# A nanobody against an SRPBCC family protein, swap by swap

The target was a bacterial SRPBCC family protein: MRIRRRVSIEAAPETVWDVITDLRRASEWAPGFDDYPFISPDWPQQGSKATWRYHAGPLSFDFDLTITESLRGEALQITNRSLFGQGLEVYSFTNSGGITTVWYDGSDQPNEARLIEMMDRTMAGLKTYCERRAKEGSA

The starting nanobody, numbered sequentially along its chain, was: QVQLQESGGGLVQPGGSLRLSCAASGFTGSLRLVRWYRQAPGEEREFVAFIFWDDGETNYADSVKGRFTISRDNGKNTLYLQMNSLKPEDTAVYFCVAAHSLDPPSWGQGTQVTVSS

Backbone model:
């Protein structure tokens, strides 16, 4: 299924990009993103890989991630592969007047209600987390 | 093999207009996020505009808002950049970039735009 979301964040685009790509700290702002059996040492460079382990009650599913575009503060493209198939996630970052808009376009994503709910919570968490960090850094 | 071919660049006076085209071929599926970037000599590449291919939603760099319009023709897999009220600071090589599949985005070779009196 296609999923498109956007969120406006009062933080620098590089800050937002760094938060999205720091997988080891993802659970601080994105519930359910807490199990990464593998993160390659060159993450988040173009061509780098990670595995996200998604837990659905007693079942787990591995999502193999590859970064196919990595432009800090501007663009991030990730492919995912799982038992649900292959999907493409495209992030674009624009900044105007100190407000970064993150544009997310996910194509061929799993049509799973729990994963869709996690995405919505993730977008909300991203805004709050980045804005808090930016405010604390400027104090 | 994905191919992006830019065209429409040239020399124009300040205040003039140009229309750039970027024709995409050799891909499977449909185009996704498609972007224009530019690079002046000795400078880093700069974002200009993007369009989401499926619904046509757009965004622009502040430096070009109100002067440039990005558009596309789905039937021809062609991206356009209408550039109006051109200024000397718009002088650059303009590149199109297309997300289209699970492969890395494709980049065009660029087309030169020169704005001088």
């Amino acid at each position: 299924m296609r999923i498109r979301r956007r969120v406006s964040i009062e933080a620098a685009p590089e800050t937002v990009w760094d938060v999205i790509t720091d997988l080891r700290r993802a659970s601080e702002w994105a519930p359910g993103f807490d199990d990464y059996p593998f993160i390659s040492p060159d993450w988040p460079q173009q061509g780098s890989k990670a595995t996200w382990r998604y837990h659905a009650g007693p079942l787990s599913f591995d999502f193999d991630l590859t970064i196919t575009e990595s432009l800090r503060g501007e663009a991030l493209q990730i492919t995912n592969r799982s038992l649900f198939g292959q999907g493409l996630e495209v992030y674009s970052f624009t900044n105007s007047g100190g407000i970064t808009t993150v544009w997310y376009d996910g194509s061929d994503q799993p049509n799973e209600a729990r994963l869709i709910e996690m995405m919505d919570r993730t977008m909300a968490g991203l805004k709050t987390y980045c804005e808090r960090r930016a405010k604390e850094g400027s104090a | 093999q994905v191919q992006l071919q830019e065209s429409g660049g040239g020399l124009v006076q300040p205040g003039g207009s140009l229309r750039l085209s970027c024709a995409a071929s050799g891909f499977t599926g449909s185009l996704r996020l498609v972007r224009w970037y530019r690079q002046a000599p000795g400078e880093e590449r700069e974002f200009v505009a993007f369009i989401f291919w499926d619904d046509g939603e757009t965004n622009y760099a502040d430096s070009v808002k109100g002067r440039f319009t990005i558009s596309r023709d789905n039937g021809k897999n062609t991206l356009y950049l209408q550039m109006n009220s051109l200024k000397p600071e718009d002088t650059a090589v303009y590149f199109c970039v297309a997300a289209h599949s699970l492969d890395p985005p494709s980049w065009g070779q660029g087309t030169q735009v020169t704005v001088s009196s």

All structures and outcomes here are computed predictions, plausible but never measured.

## The CDR loops on the target's strands

Predicted affinity following L33R, F50W and L102S, one swap in each CDR, turned out lower than for the starting design, which remained the baseline. The binder's L33 had rested on target V90, F50 on S92 and W103, and L102 on T79 and Q86. The variant could not be placed reliably, so the separate costs of added charge, a larger ring and a lost leucine stayed unknown.

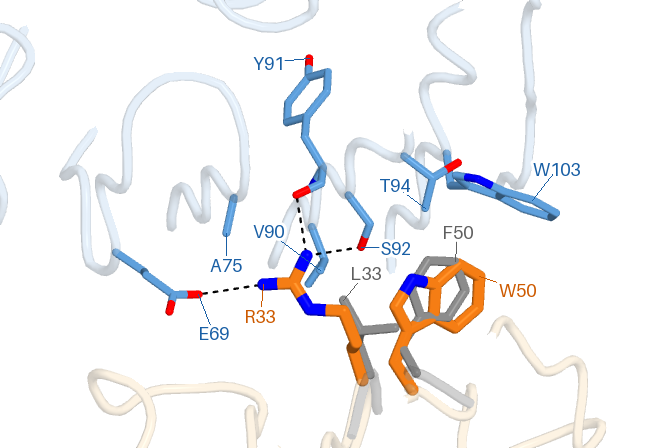
L33R and F50W, with old side chains in gray and new ones in orange, near target residues including V90, S92 and W103 in blue. The close-ups each come from a single predicted structure, whose polar contacts are dashed; the text follows the consensus of the predictions, so the two can differ.

The CDR3 pair A99S and S101G was expected to improve binding greatly. The binder's A99 had only grazed target Q77, whereas serine's small hydroxyl made a hydrogen bond to it. S101 had brushed target Q77 and L88, and glycine kept just the light touch on L88. The binder's P104 also gained a contact with target T68. The hydrogen bond, glycine's freer backbone or both may have seated the loop better. Both swaps entered the baseline.

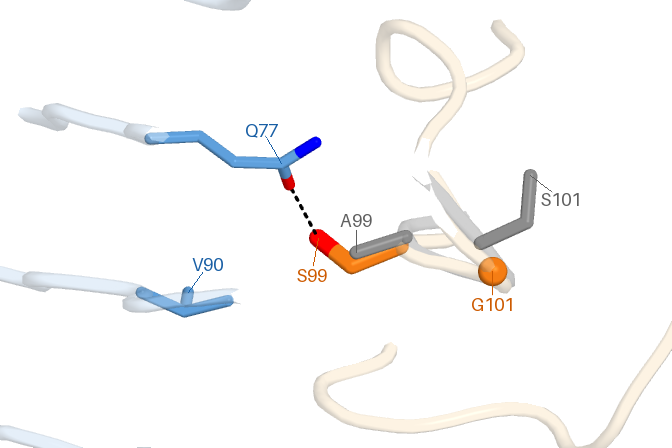
A99S and S101G beside target Q77 and V90.

If I had to sum up the prediction for N59Q and S99K, it would be "much worse." In CDR2, N59 had hydrogen-bonded to target T94 and leaned on W103, while the binder's S99 held target Q77. No dependable pose emerged. A long, charged lysine may have fitted poorly in serine's place, though the longer amide at 59 could also have mattered.

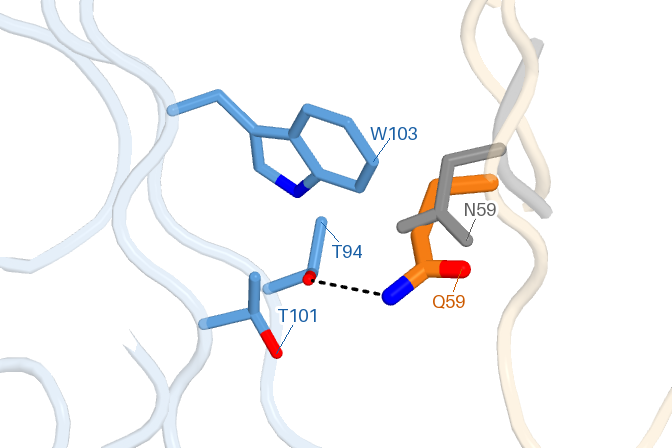
N59Q with target T94, T101 and W103.

Under R35Q and P105K, the modeled interface became far weaker. CDR1's R35 had formed a salt bridge with target E69, and CDR3's P105 had sat against E69 and Q77. Glutamine lacks the charge for that bridge, and lysine replaced a rigid ring with a flexible chain. With no convincing placement, there was no sign that the new charge could stand in for the old.

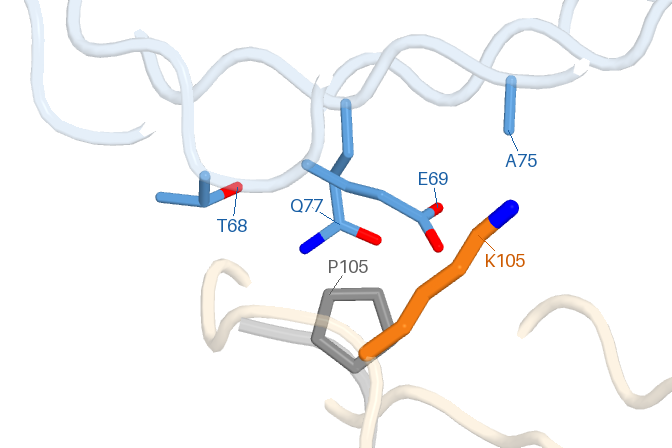
P105K, laid onto the earlier design's pose, near target T68, E69, A75 and Q77.

## The Q86 patch and the wider sheet

Computed binding after F52Y, S99P and L102Y was worse than the baseline's. In CDR2, Y52 kept phenylalanine's contacts with target R4, W103 and D105. Y102 extended leucine's footprint from target T79 and Q86 to G87 and L88, adding a hydrogen bond to D108. But P99 lost the bond to target Q77, and the binder's L33 and F50 came away from V90 and S92, respectively. Proline, stiff and without a hydroxyl, seemed the likeliest cause.

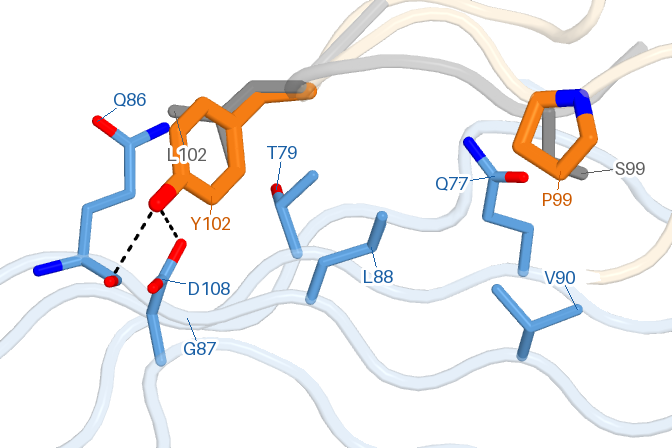
L102Y and S99P among target Q77, T79, Q86, L88 and D108.

The modeled complex suggested that F52Y with L102D loosened binding. Y52 stayed on target R4 and D105 but left W103. D102 traded leucine's packing against target T79 and Q86 for a hydrogen bond to Q86, and the binder's P104 slipped off T68. A short, charged side chain may have covered this patch too poorly.

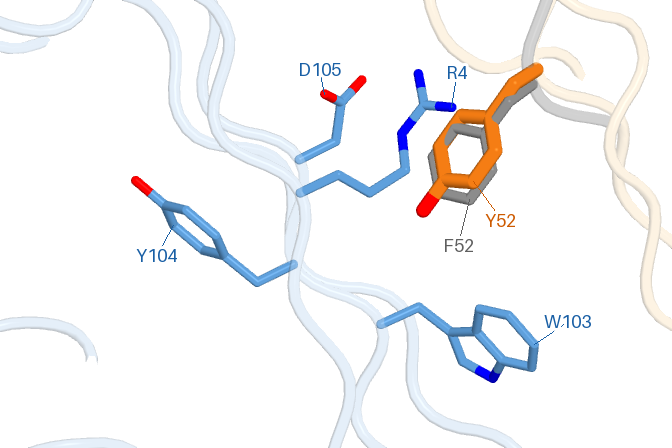
F52Y alongside target R4, W103, Y104 and D105.

Predicted affinity following R32K, R35G and S99T turned out far lower. In the baseline, CDR1's R32 paired with target D105, despite sitting near the like-charged R2. The binder's R35 bridged to E69, and its S99 bonded to Q77. The variant's position was uncertain, but since lysine kept a charge and threonine a hydroxyl, removing the R35 side chain was the most obvious suspect.

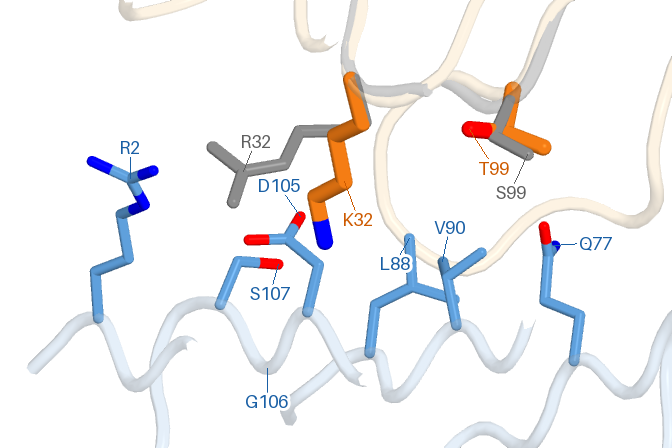
R32K and S99T, laid onto the earlier design's pose, with target R2, Q77, L88 and D105.

F50R with P104L was expected to weaken binding sharply. The binder's F50 had lain across target S92, T94 and W103, and its P104 had rested on T68. The model offered no trustworthy arrangement for the variant. Burying a charge where an aromatic ring had been was plausibly costly, as was losing a proline that could shape CDR3.

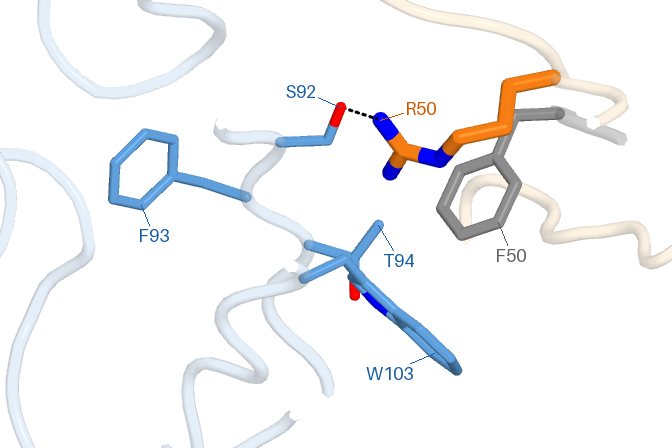
F50R near target S92, F93, T94 and W103.

In a word, the prediction for G101Y, L102D and P104G was "worse." Y101 reached well beyond glycine, covering target Q86, G87 and L88 and hydrogen-bonding to D108 and the S107 backbone. Farther along CDR3, however, D102 had no steady partner, G104 only skimmed target T68 and Q77, and the binder's D103 and P105 both let go of Q77. The gains at one position apparently did not cover the losses along the loop.

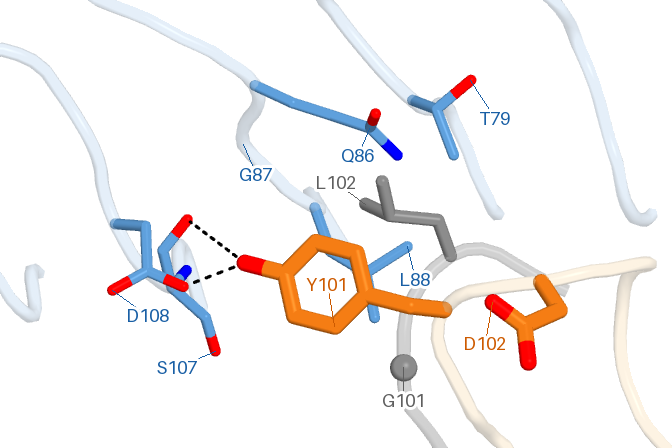
G101Y and L102D with target T79, Q86, L88, S107 and D108.

Under R32L and L102S, the computed interface became weaker. The binder's L32 gave up arginine's salt bridge to target D105 and only brushed R2, L88 and S107. S102 hydrogen-bonded to target Q86 but lost leucine's packing, and a salt bridge from binder E57 to target R4 disappeared. Any relief from removing a positive charge near target R2 seemed too small to compensate.

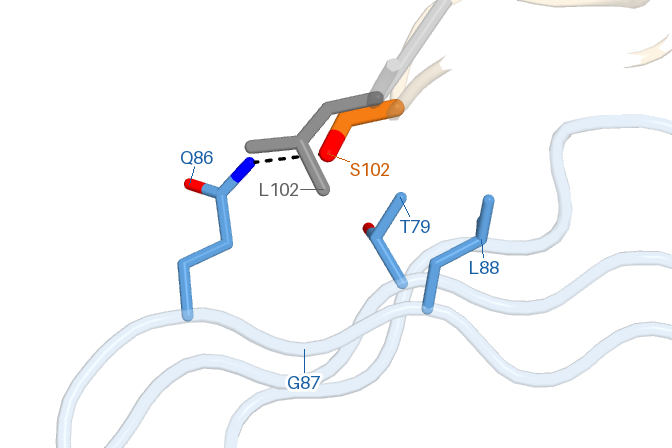
L102S beside target T79, Q86, G87 and L88.

## CDR2, the target's arginines and the central strands

Predicted binding after D54Q and N59V was better than the baseline's, and both CDR2 swaps were carried forward. Q54 exchanged aspartate's salt bridges with target R2 and R4 for simple packing against R2. V59 dropped the hydrogen bond to target T94 but stayed on W103. A nonpolar valine may have suited that tryptophan, but the contacts did not really explain the gain.

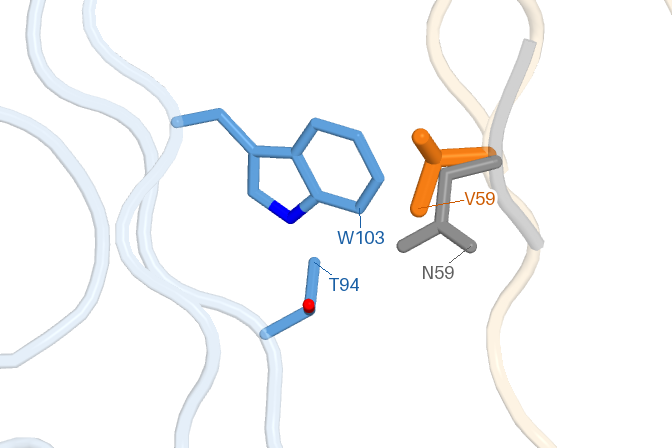
N59V next to target T94 and W103.

The model suggested that R35N with L102N greatly loosened binding relative to this new baseline. The binder's R35 had still been paired with target E69, and its L102 had covered T79, Q86 and G87. No reliable complex emerged. Short, neutral asparagine probably replaced neither arginine's charge nor leucine's nonpolar surface.

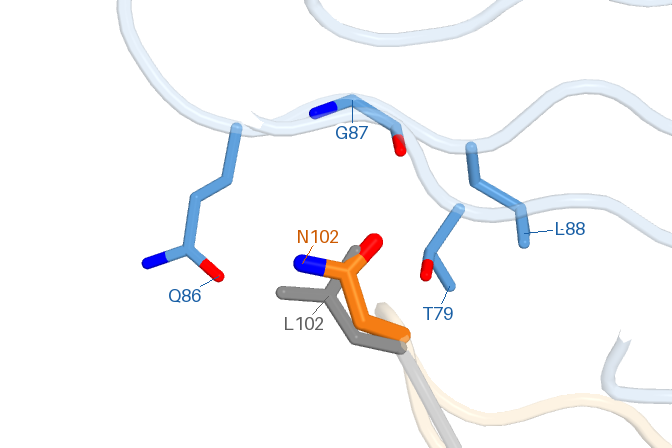
L102N, laid onto the earlier design's pose, near target T79, Q86, G87 and L88.

Computed affinity following L33Y and P105A turned out much lower. The binder's L33 had met target V90 in a hydrophobic contact, and its P105 had fitted against E69 and Q77. The variant could not be positioned with confidence. Tyrosine may have been too large for the first site, or alanine too small and flexible for the second.

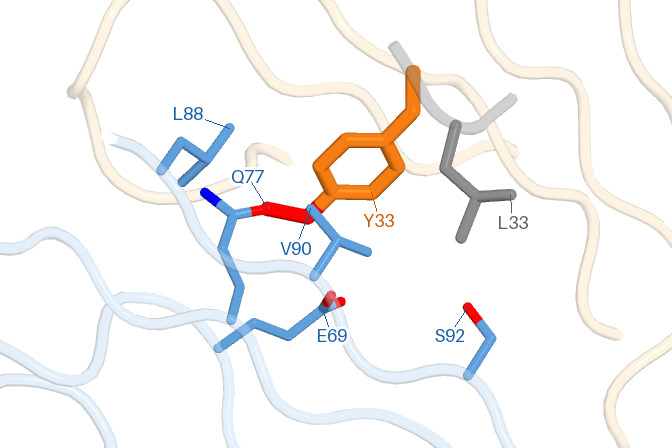
L33Y among target E69, Q77, L88, V90 and S92.

D55Y with D103M was expected to weaken binding substantially. In CDR2, Y55 lay against target R2 and R4 and hydrogen-bonded to R2, but aspartate's salt bridges to both were gone. In CDR3, M103 kept the backbone hydrogen bond to target Q77. That pointed toward the lost charge pairing at 55, although both swaps removed an acid and neither was tried alone.

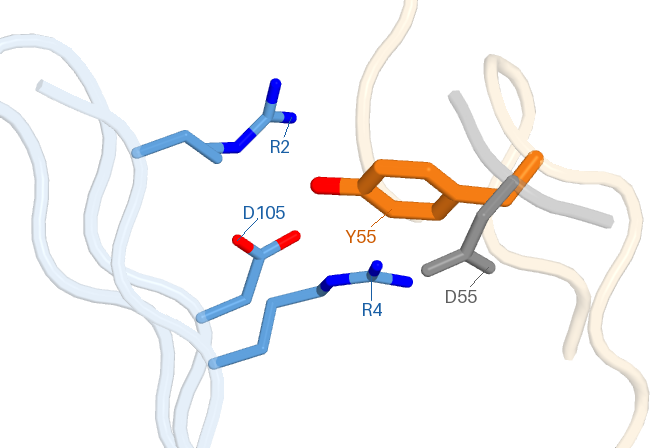
D55Y with target R2, R4 and D105.

My short summary of the prediction for F52A and G101F would be "far worse." The binder's F52 had spanned target R4, W103 and D105, whereas alanine merely grazed R2. F101 found target Q86, but binder F50 left S92, L102 left T79, and D103 lost its bond to Q77. Removing one ring and adding another may have shifted how the whole nanobody sat.

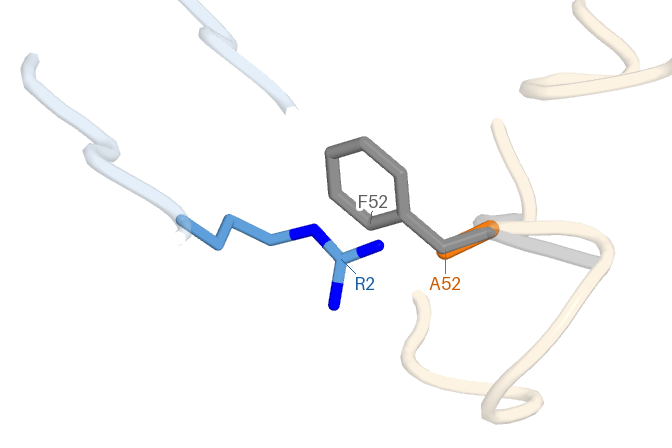
F52A near target R2, with the old binder laid onto the new pose.

## CDR3 along Q77 and L88

Under S99Y, D103G and P105E, the predicted interface became much weaker. All three original residues had touched target Q77: S99 through its hydroxyl, D103 through its backbone and P105 through packing. The variant had no credible pose to inspect. Crowding at 99, a floppier loop and repulsion between the new glutamate and target E69 were all possible causes.

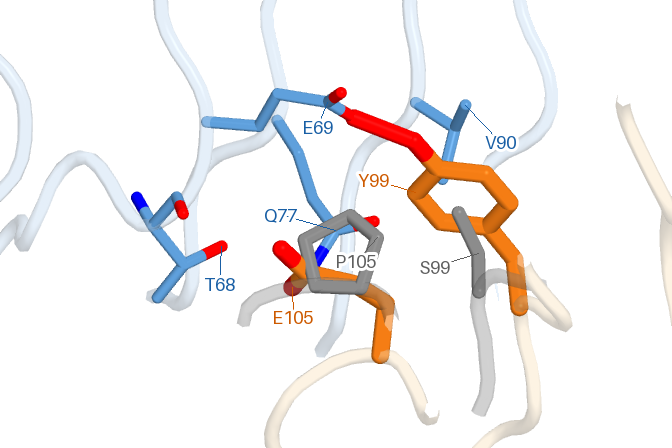
S99Y and P105E beside target T68, E69, Q77 and V90.

Modeled binding after Q54D and S99Y was far worse than the baseline's. D54 recovered its salt bridges to target R2 and R4. Y99 replaced serine's bond to target Q77 with one to E69 and pressed against E69, Q77 and V90, while binder R35 gained a hydrogen bond to S92. Yet the binder's L33, L102 and P105 lost their contacts with V90, T79 and Q77, respectively. The large ring had probably pushed its neighbors off the sheet.

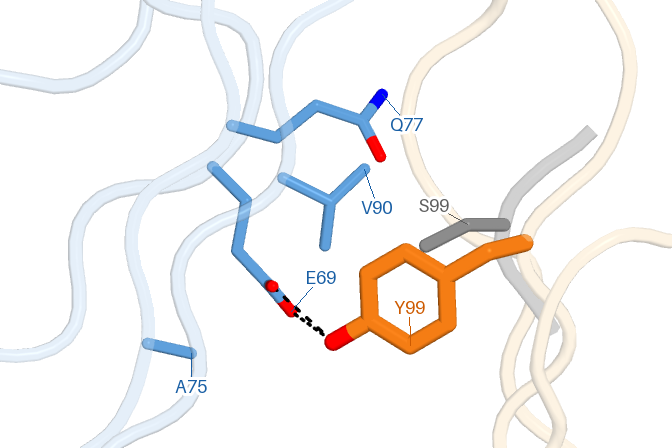
S99Y with target E69, A75, Q77 and V90.

The modeled complex suggested that F52Y, Q54D and L102Y together tightened binding, and all three were kept. Y52 held target R4 and D105 while releasing W103, and D54 again bridged to R2 and R4. Y102 retained leucine's contacts with target T79, Q86 and G87, added L88, and hydrogen-bonded to D108 and the Q86 backbone. Binder R32 also settled against L88. The same two tyrosines had lost earlier alongside P99 and N59, so their value probably depended on the surrounding residues, here S99 and V59.

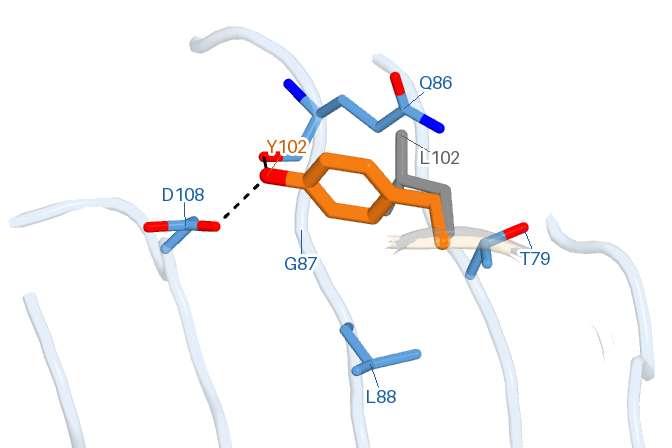
L102Y among target T79, Q86, G87, L88 and D108.

## The whole interface

That variant was the best overall, with predicted binding far better than the starting design's. It carried F52Y, N59V, A99S, S101G and L102Y, with position 54 back at aspartate.

Its sequence was: QVQLQESGGGLVQPGGSLRLSCAASGFTGSLRLVRWYRQAPGEEREFVAFIYWDDGETVYADSVKGRFTISRDNGKNTLYLQMNSLKPEDTAVYFCVASHGYDPPSWGQGTQVTVSS

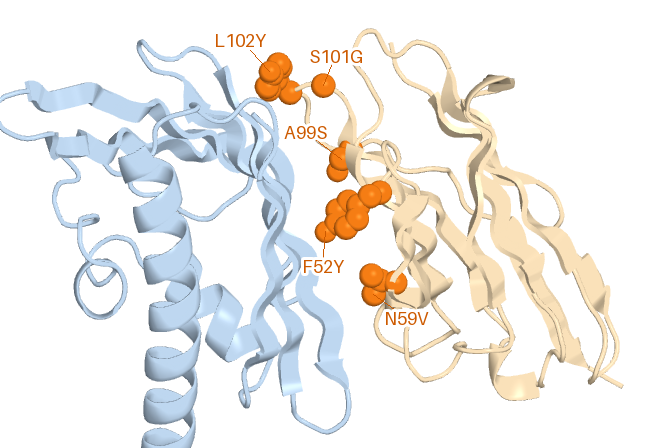
The whole final complex, with the target in pale blue, the binder in pale orange and side chains that differ from the start as orange spheres.

The predictions favored a binder that packed across the target's strands and matched the charges around them. Its nonpolar contacts included L33 on target V90, F50 on S92 and W103, and V59 on W103, while an aromatic ring at 52 covered R4 and D105. The binder's R32 and R35 paired with target D108 and E69, and its aspartates at 54 and 55 faced the R2 and R4 patch, although glutamine was tolerated at 54. The framework contributed too, with R45, F47, D62 and W107 meeting target E74, T94, S96 and L71, respectively.

In CDR3, the favored combination was a small serine at 99 bonded to target Q77, glycine at 101, and tyrosine at 102 supplying both packing and hydrogen bonds around target Q86. The binder's D103 backbone and prolines at 104 and 105 held the rest of the loop against target T68, E69 and Q77.

The predictions disfavored variants that replaced the binder's R35, D55 or those prolines, enlarged 33, 50, 99 or 101, removed the ring at 52, or put a short polar residue at 102. Because swaps always came in groups, these were trends rather than verdicts on single residues. Across the variants, new contacts seldom paid off when neighboring residues lost their hold on the sheet.